Designing a minibinder against a Psittacicella gerlachiana surface protein

The site on this surface protein from Psittacicella gerlachiana posed a mixed chemical problem. Its loops presented tyrosines and phenylalanines, which suit nonpolar partners, interspersed with lysines, glutamines and a histidine, which are costly to bury without a hydrogen bond or an opposite charge. A helical binder of 63 residues had to accommodate both kinds of surface.

Target sequence, possibly a single domain of the protein: MVATFAFTTFNGNLSRWDVSKVTNMSYMFFYAQKFNGYIKKWNVANVTNMEGMFKYALSFNVDIGKWDVSNVTNMKHMFAFAQSFNRNLNKWNVSQVTNMQGTFFYACAFNGNVSTWDVSKVTNMSGMFKKVPTLEVI

Starting binder sequence: SLIDEAFDAIAKYRKTGDLNDLFYVLFLLHQIEDYFIENDPDEYEKELLDIVDQVREIVAALQ

Folding the sequences together gives this model.
């Protein structure tokens, strides 16, 4: 499912899309600048790669906090420049993630709770919270 | 410099309208972003954000 909705103008309901067998969602909504469609109930349990999934998804702010991300290993750039995204992610199991490089790079609205995250396997967090307002102030 | 190359690539795309030229702009922007992420440089943030804003506007015009 790599880049399936990249550059899309679509902003409809994708809730009936069965993604349960998808393993790679890298760049799926890359530059989907208006997308804020209904994906809250997607079964992402088999996904391992979410690199850049919402990179430059300027309007995206769906509450995906209940997604099962426990098999994800790569979150590089996942919300980079996702300038509207501000949801709590405290229930995400990120214990298998190894790459969080730039995950919230310039995600200027982000103030979601990630305090519960086990990042012990992460090897790269460079720029993860650059220009995230709460971390920049503190 | 990648920043100068990115400005030149944007100007070329605006002249040609060729999507291959846009993909090259995106490639350069990605390289610039990785540089900023890894090195957190003291200079050129204004130029990064100018490139980001121009590409955002270009993509919006295609949608």
């Amino acid at each position: 499912m790599v880049a399936t909705f990249a550059f899309t103008t679509f902003n409809g309901n994708l809730s009936r899309w069965d993604v349960s067998k998808v393993t790679n969602m890298s760049y799926m909504f890359f530059y989907a600048q208006k997308f804020n469609g209904y994906i809250k109930k997607w079964n992402v349990a088999n996904v391992t790669n979410m690199e850049g999934m919402f990179k430059y998804a300027l309007s995206f702010n769906v509450d995906i906090g209940k997604w099962d991300v426990s098999n994800v290993t790569n979150m590089k750039h996942m919300f980079a420049f996702a300038q509207s995204f501000n949801r709590n992610l405290n229930k995400w199991n990120v214990s298998q993630v190894t790459n969080m490089q730039g995950t919230f790079f310039y995600a200027c609205a982000f103030n979601g709770n990630v305090s519960t995250w086990d990042v012990s396997k992460v090897t790269n967090m460079s720029g993860m919270f650059k220009k995230v307002p709460t971390l920049e102030v503190i | 410099s990648l920043i100068d190359e990115a400005f030149d690539a944007i100007a070329k795309y605006r002249k040609t309208g060729d999507l291959n030229d846009l993909f090259y702009v995106l490639f350069l922007l990605h390289q610039i972003e990785d540089y900023f992420i890894e090195n957190d440089p003291d200079e050129y943030e204004k130029e990064l954000l100018d490139i980001v804003d121009q590409v955002r506007e270009i993509v919006a015009a295609l949608q």

All structures and effects on binding described here came from prediction, not from experiment. The binder met the target through its second and third helices and the loop between them. Each design added mutations to the template, meaning the best binder so far, and was compared with it.

The L26I+D34G+E45K design's predicted affinity sank far below that of the starting template. Binder Leu26 had rested on target Phe7 and Tyr31, binder Asp34 had paired with target Lys76 and His77, and binder Glu45 with target Tyr106 and Lys131. The variant could not be placed reliably. Removing two acids from a lysine-rich site was a plausible cause, as was putting glycine in a helix.

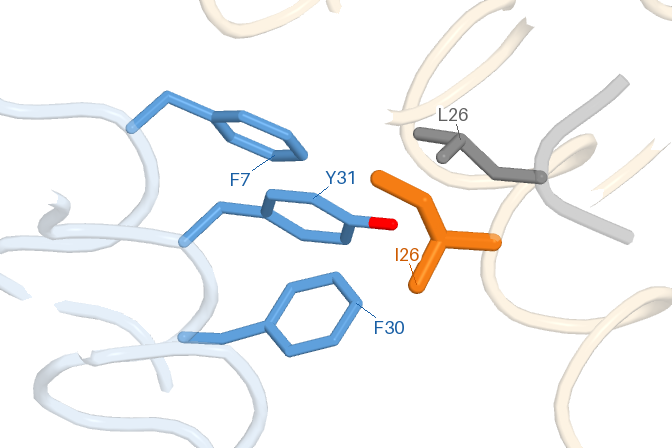
L26I beside target Phe7, Phe30 and Tyr31, with the old side chain gray, the new one orange and target residues blue. The close-ups each come from a single predicted structure, whose polar contacts are dashed; the text counts only contacts that most of the models share.

With L48F, binding was likely to be better. Leucine at this position in the third helix had made no consistent contact, whereas phenylalanine lay against target Phe81, Phe105 and Tyr106. Binder Leu49 also reached target Phe81. The larger ring apparently engaged an aromatic patch that leucine had left unused, outweighing the loss of binder Asp34's salt bridge to target Lys76. This design became the template.

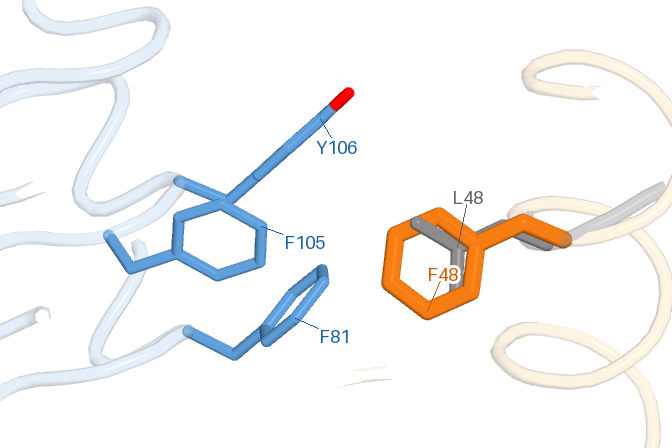
L48F with target Phe81, Phe105 and Tyr106.

For L29G+R56E, the computed verdict was strongly detrimental. Binder Leu29 had only grazed target Tyr31 and Tyr56, while binder Arg56 had formed a backbone hydrogen bond with target Gln33 and leaned on target Leu58. No dependable complex emerged. Glycine may have loosened the second helix, or the charge reversal may have been unwelcome.

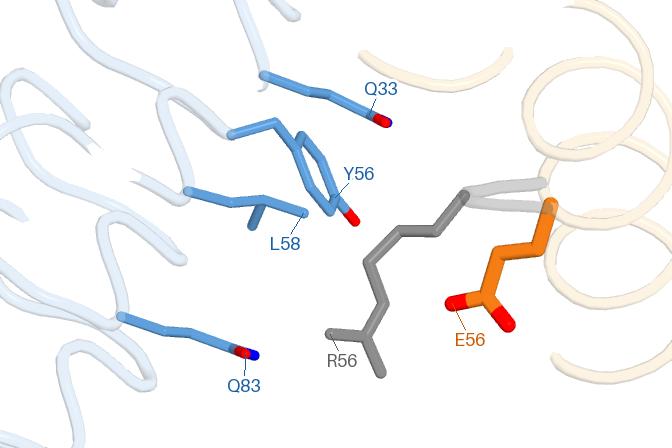
R56E with target Gln33, Tyr56, Leu58 and Gln83.

I37W+E38Q was predicted to impair binding severely. Near the end of the second helix, binder Ile37 had nestled among target His77, Gln101, Gly102, Phe105 and Ser126, and binder Glu38 had hydrogen-bonded to target Gln101, Asn124 and Ser126. The variant's position was uncertain, but tryptophan was plausibly too bulky for that space.

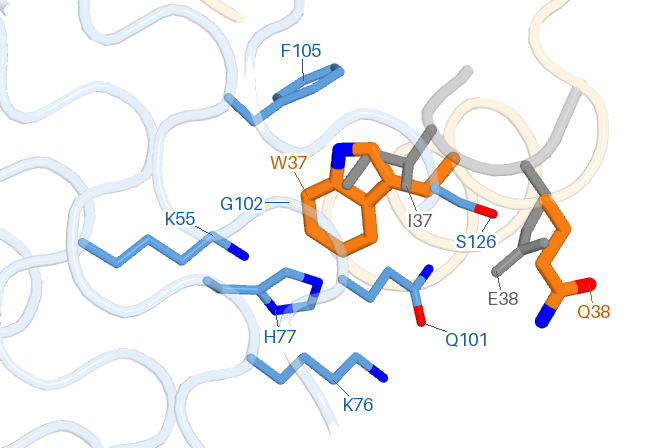
I37W+E38Q with target residues including His77, Gln101, Phe105 and Ser126.

For this binder, H30E+R56Q was expected to help binding. Binder Gln56 kept the backbone hydrogen bond to target Gln33 and the contact with target Leu58, and added packing against target Tyr56. Binder Ala60 gained its own backbone hydrogen bond to target Gln33. Binder Glu30 looked less favorable, giving up histidine's hydrogen bond to target Lys55 and sitting near the like charge of target Glu51. Closer packing of the third helix, or a more negative binder facing the lysines, could have explained the gain. Both mutations joined the template.

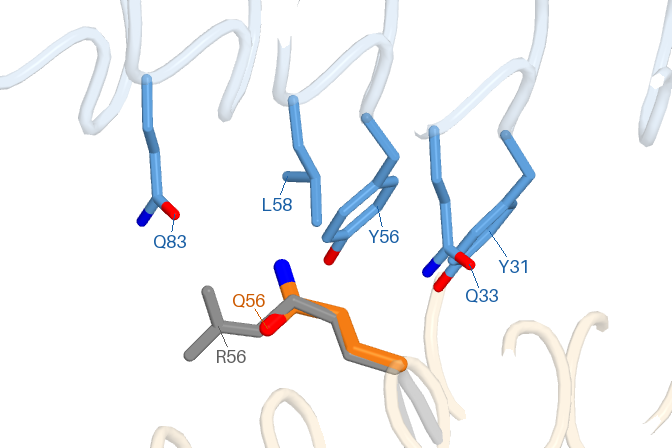
R56Q with target Tyr31, Gln33, Tyr56 and Leu58.

E33D made modelled binding weaker. Aspartate at this second-helix position preserved the salt bridge to target Lys55 and the hydrogen bond to target Tyr56, but no longer packed against that tyrosine. Binder Asp34 also lost its hydrogen bond to target His77, and a new salt bridge from binder Glu30 to target Lys55 did not compensate. Glutamate's extra methylene therefore seemed to matter even with the charge unchanged.

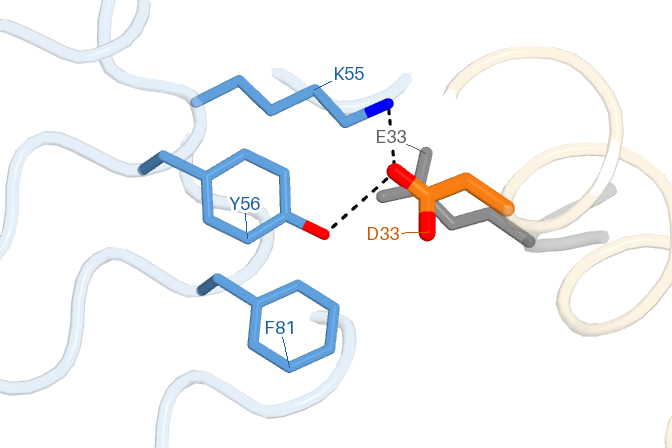
E33D with target Lys55, Tyr56 and Phe81.

The P41S design's predicted affinity stayed about level with the template's. Proline in the binder's loop had no lasting contact, and serine merely brushed target Lys130. Binder Phe36 gained packing on target Phe105 while binder Asp40 lost its salt bridge to target Lys130, changes that may have cancelled. The template was unchanged.

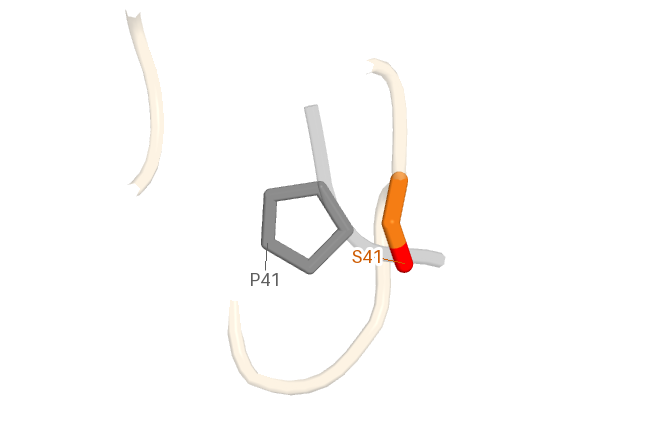
P41S, with no target residue near enough to be drawn.

With E45N+V52P+Q63E, binding was likely to be much poorer. Binder Asn45 lacked glutamate's bonds to target Tyr106 and Lys131. Binder Pro52 hardly reached target Tyr56, where valine had packed against both it and Phe81, and binder Phe48 came away from target Phe81 and Phe105. Proline probably distorted the third helix. New salt bridges, including one from the binder's terminal Glu63 to target Lys34, did not rescue the design.

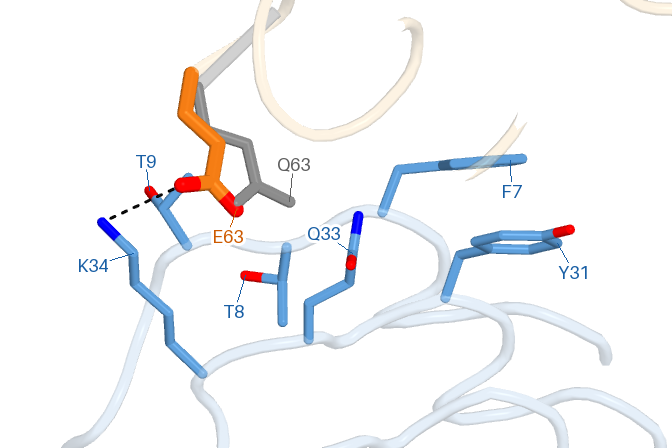
Q63E with target residues including Phe7, Thr9 and Lys34.

For I37L+E38K+L49I, the computed verdict was detrimental. Binder Leu37 kept target His77 and Phe105 and reached Gly127, but lost Gln101, Gly102 and Ser126. Binder Ile49 held target Tyr106 but let go of Phe81. Binder Lys38, like the glutamate in this template, only skimmed target Gln101. The leucine and isoleucine swaps apparently fitted less closely, and the added positive charge may also have counted.

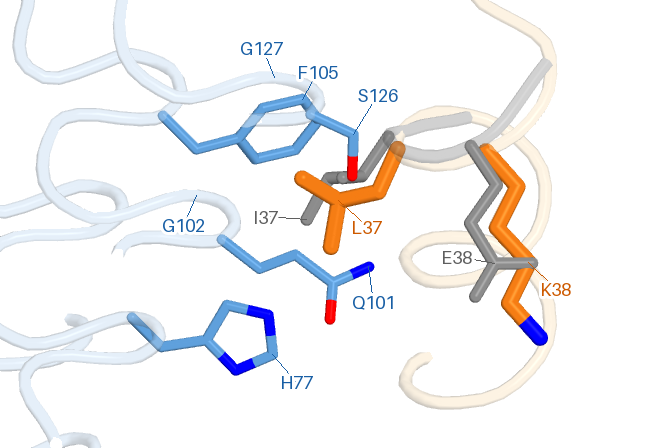
I37L+E38K with target His77, Gln101, Phe105 and Gly127.

D40E+E45D was predicted to impair binding, although both mutations conserved charge. In the loop, binder Glu40 exchanged aspartate's salt bridge with target Lys130 for a hydrogen bond to the backbone of target Gly127. The shorter binder Asp45 lost both the hydrogen bond to target Tyr106 and the salt bridge to target Lys131. These acids seemed to need the appropriate reach as well as the charge.

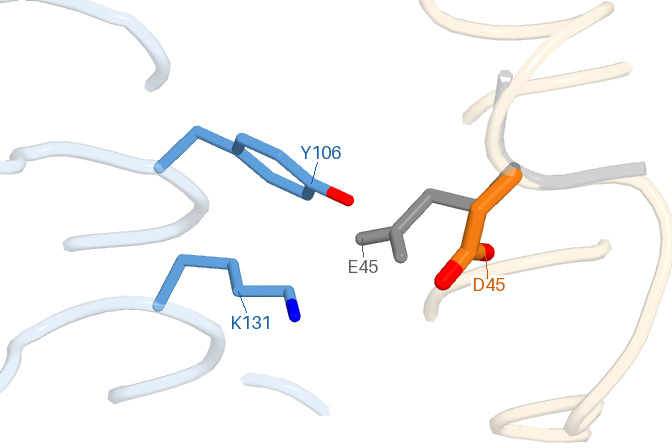
E45D with target Tyr106 and Lys131.

I37M+Q56P was expected to hinder binding greatly. Binder Met37 retained most of isoleucine's neighbors and gained a backbone hydrogen bond with target Gly127. Binder Pro56 still bonded to target Gln33, but packed on Tyr31 in place of Tyr56 and Leu58, while binder Val59 and Ala60 lost their hold on target Gln33. Disruption of the third helix by proline was the likelier explanation.

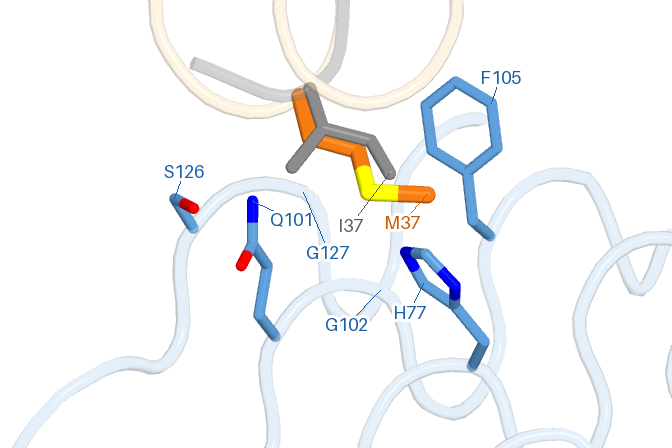
I37M with target His77, Gln101, Phe105 and Gly127.

L26Q+E33A made modelled binding far weaker. Binder Gln26 stayed on target Tyr31 but moved from Phe7 to Phe30, putting a polar amide against aromatic rings. Binder Ala33 made none of glutamate's contacts with target Lys55 and Tyr56, and binder Glu45 lost its salt bridge to target Lys131. Since even aspartate had been unfavorable at binder position 33, alanine probably accounted for part of the loss.

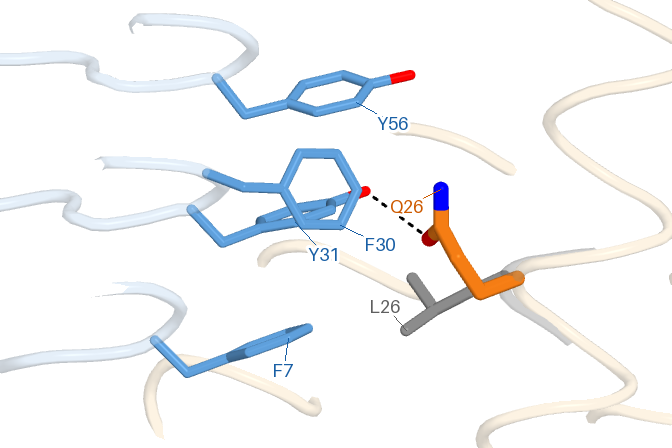
L26Q with target Phe7, Phe30, Tyr31 and Tyr56.

The I37L+E38K+F48Q design's predicted affinity fell far below the template's, and no trustworthy binding arrangement was found. The first two mutations had cost less when combined with L49I. That comparison pointed to F48Q, which removed the binder's ring from the patch formed by target Phe81, Phe105 and Tyr106.

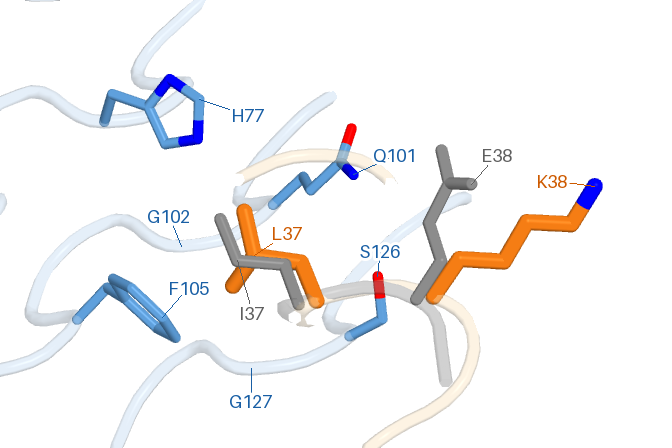
I37L+E38K with target residues including His77, Gln101 and Phe105.

With V59I, binding was likely to be comparable. Near the end of the third helix, isoleucine touched the same target residues as valine, namely Phe7, Tyr31 and Gln33. The extra carbon seemed to fit without adding anything useful, and the template kept valine.

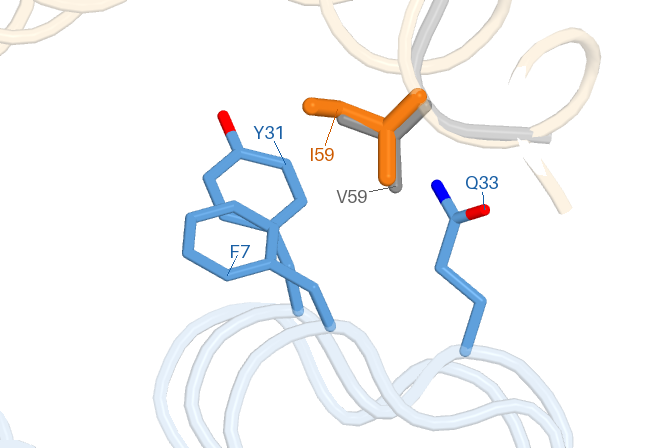
V59I with target Phe7, Tyr31 and Gln33.

For F36R+I37A+P41S, the computed verdict was beneficial. Binder Ala37 kept only target Phe105 from isoleucine's surroundings, and binder Arg36 lightly touched target Phe105, Tyr106 and Lys130. Binder Ser41 made a backbone hydrogen bond with target Lys130. Along the second helix, binder Glu30 gained packing on target His77 and binder Glu33 on target Phe105, while binder Asp34 bonded to target Gln101. The smaller alanine may have let the helix settle closer. P41S alone had been neutral, so the gain presumably needed at least one of the other mutations. All three entered the template.

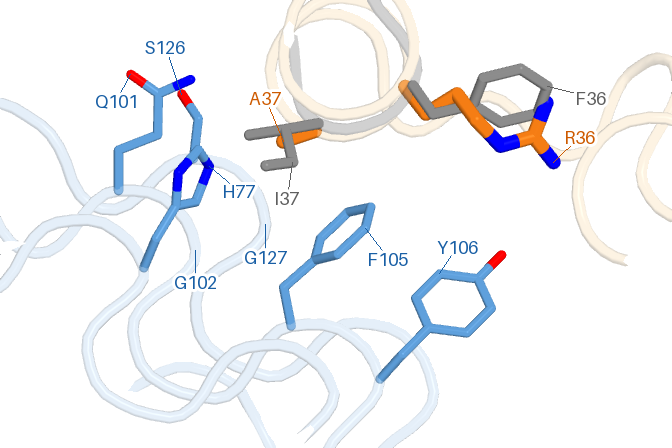
F36R+I37A with target residues including His77, Gln101, Phe105 and Tyr106.

A37I+E45M was predicted to impair binding severely. The restored binder Ile37 touched target Gln101, Phe105 and Ser126, but the recently gained contacts of binder Glu33, Asp34 and Ser41 disappeared. Binder Met45 left target Tyr106, which glutamate had both packed against and hydrogen-bonded, for target Pro133. Isoleucine had been tolerated in earlier templates, so losing the glutamate probably contributed.

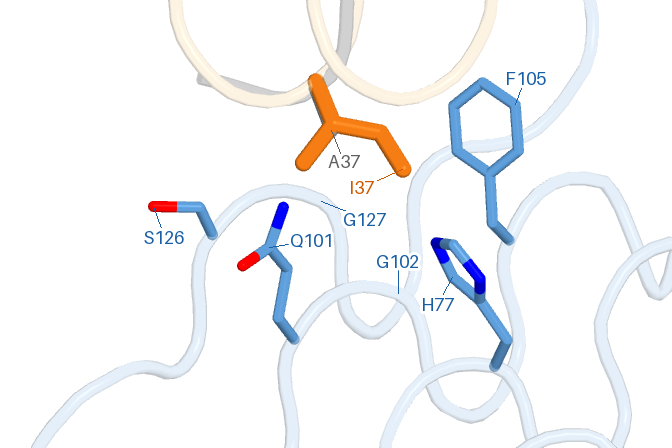
A37I with target residues including Gln101, Phe105 and Ser126.

F23L+E33H was expected to hinder binding greatly, and the variant had no reliable placement. Binder Phe23 had made no regular contact with the target, whereas binder Glu33 had engaged target Lys55, Tyr56 and Phe105. Histidine could not supply that salt bridge, making it the more obvious suspect, although an effect of F23L on the binder's fold could not be excluded.

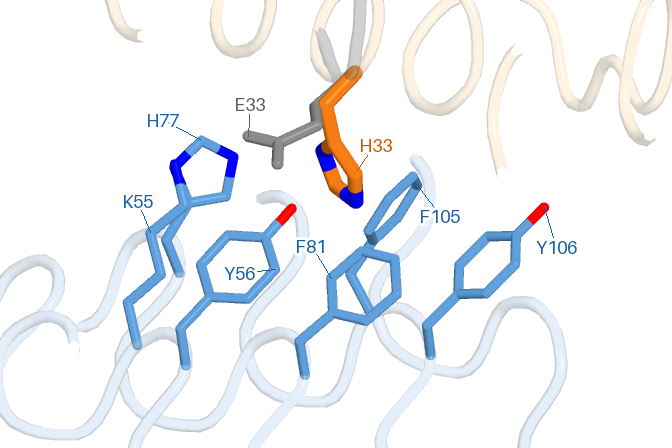
E33H, overlaid on the template's pose, with target residues including Lys55, Tyr56 and Phe105.

F23M+A37L+V59L made modelled binding far weaker. Binder Met23 remained out of steady contact, and binder Leu59 kept target Phe7 and Tyr31 but lost Gln33. Binder Leu37 touched more of the target than alanine had, including His77, Gln101 and Gly127, yet binder Leu26 left target Tyr31 and binder Glu30 left target His77. Added bulk at position 37 may have displaced the second helix, though the mutations were not separated.

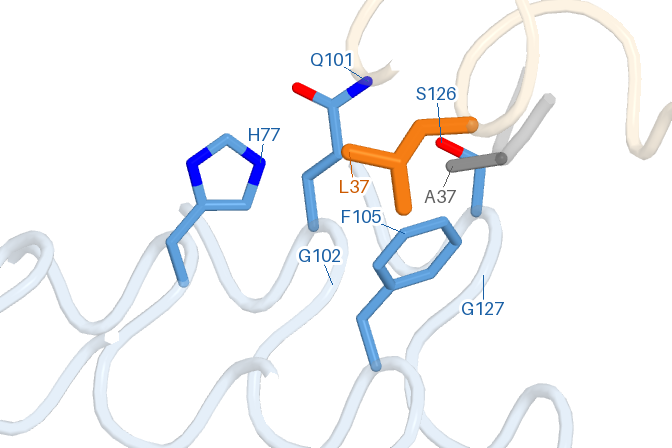
A37L with target residues including His77, Gln101, Phe105 and Gly127.

The best design overall was the template carrying H30E+F36R+I37A+P41S+L48F+R56Q. It was predicted to bind far better than the starting binder, with a confidently modelled interface.

Final binder sequence: SLIDEAFDAIAKYRKTGDLNDLFYVLFLLEQIEDYRAENDSDEYEKEFLDIVDQVQEIVAALQ

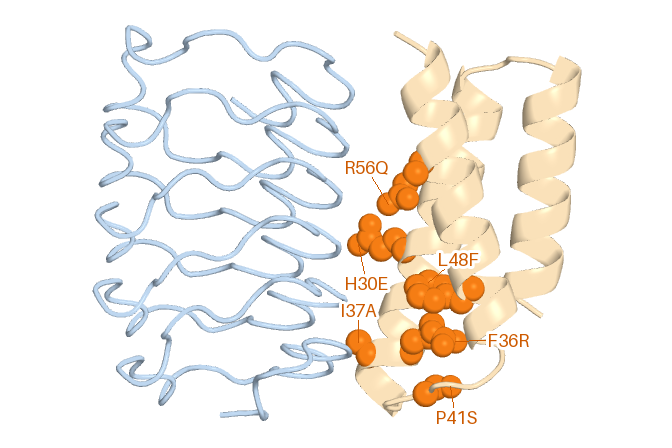
The whole final complex, with the target pale blue, the binder pale orange and side chains that differ from the start as orange spheres.

The predictions favored a nonpolar face on the binder's third helix. The clearest gain came from an aromatic ring at position 48, against target Phe81 and Tyr106. Binder Leu49, Val52, Val55 and Val59 extended that face toward target Tyr56, Tyr31 and Phe7, joined by Leu26 from the second helix. Isoleucine served equally at binder position 59, and glutamine suited position 56, packing on target Tyr56 and Leu58.

They also favored acids of suitable length along the second helix and loop. Binder position 33 preferred glutamate, which both paired with target Lys55 and packed on Tyr56. In the final complex, binder Glu30 also paired with target Lys55, binder Asp34 with target Lys76, and binder Asp40 and Asp42 with target Lys130, the latter reaching Lys131 too. Binder Glu45 held target Tyr106, and every design that replaced it fared worse, though always with other mutations present. Alanine at binder position 37 was favored in the company of Arg36 and Ser41.

The computed results argued against glycine or proline within the contacting helices, shortening or removing the glutamates at binder positions 33 and 45, polar replacements at 26 or 48, and bulky side chains at 37. Most of these cautions rested on combined mutations and were less certain than the evidence for binder Phe48 and Glu33.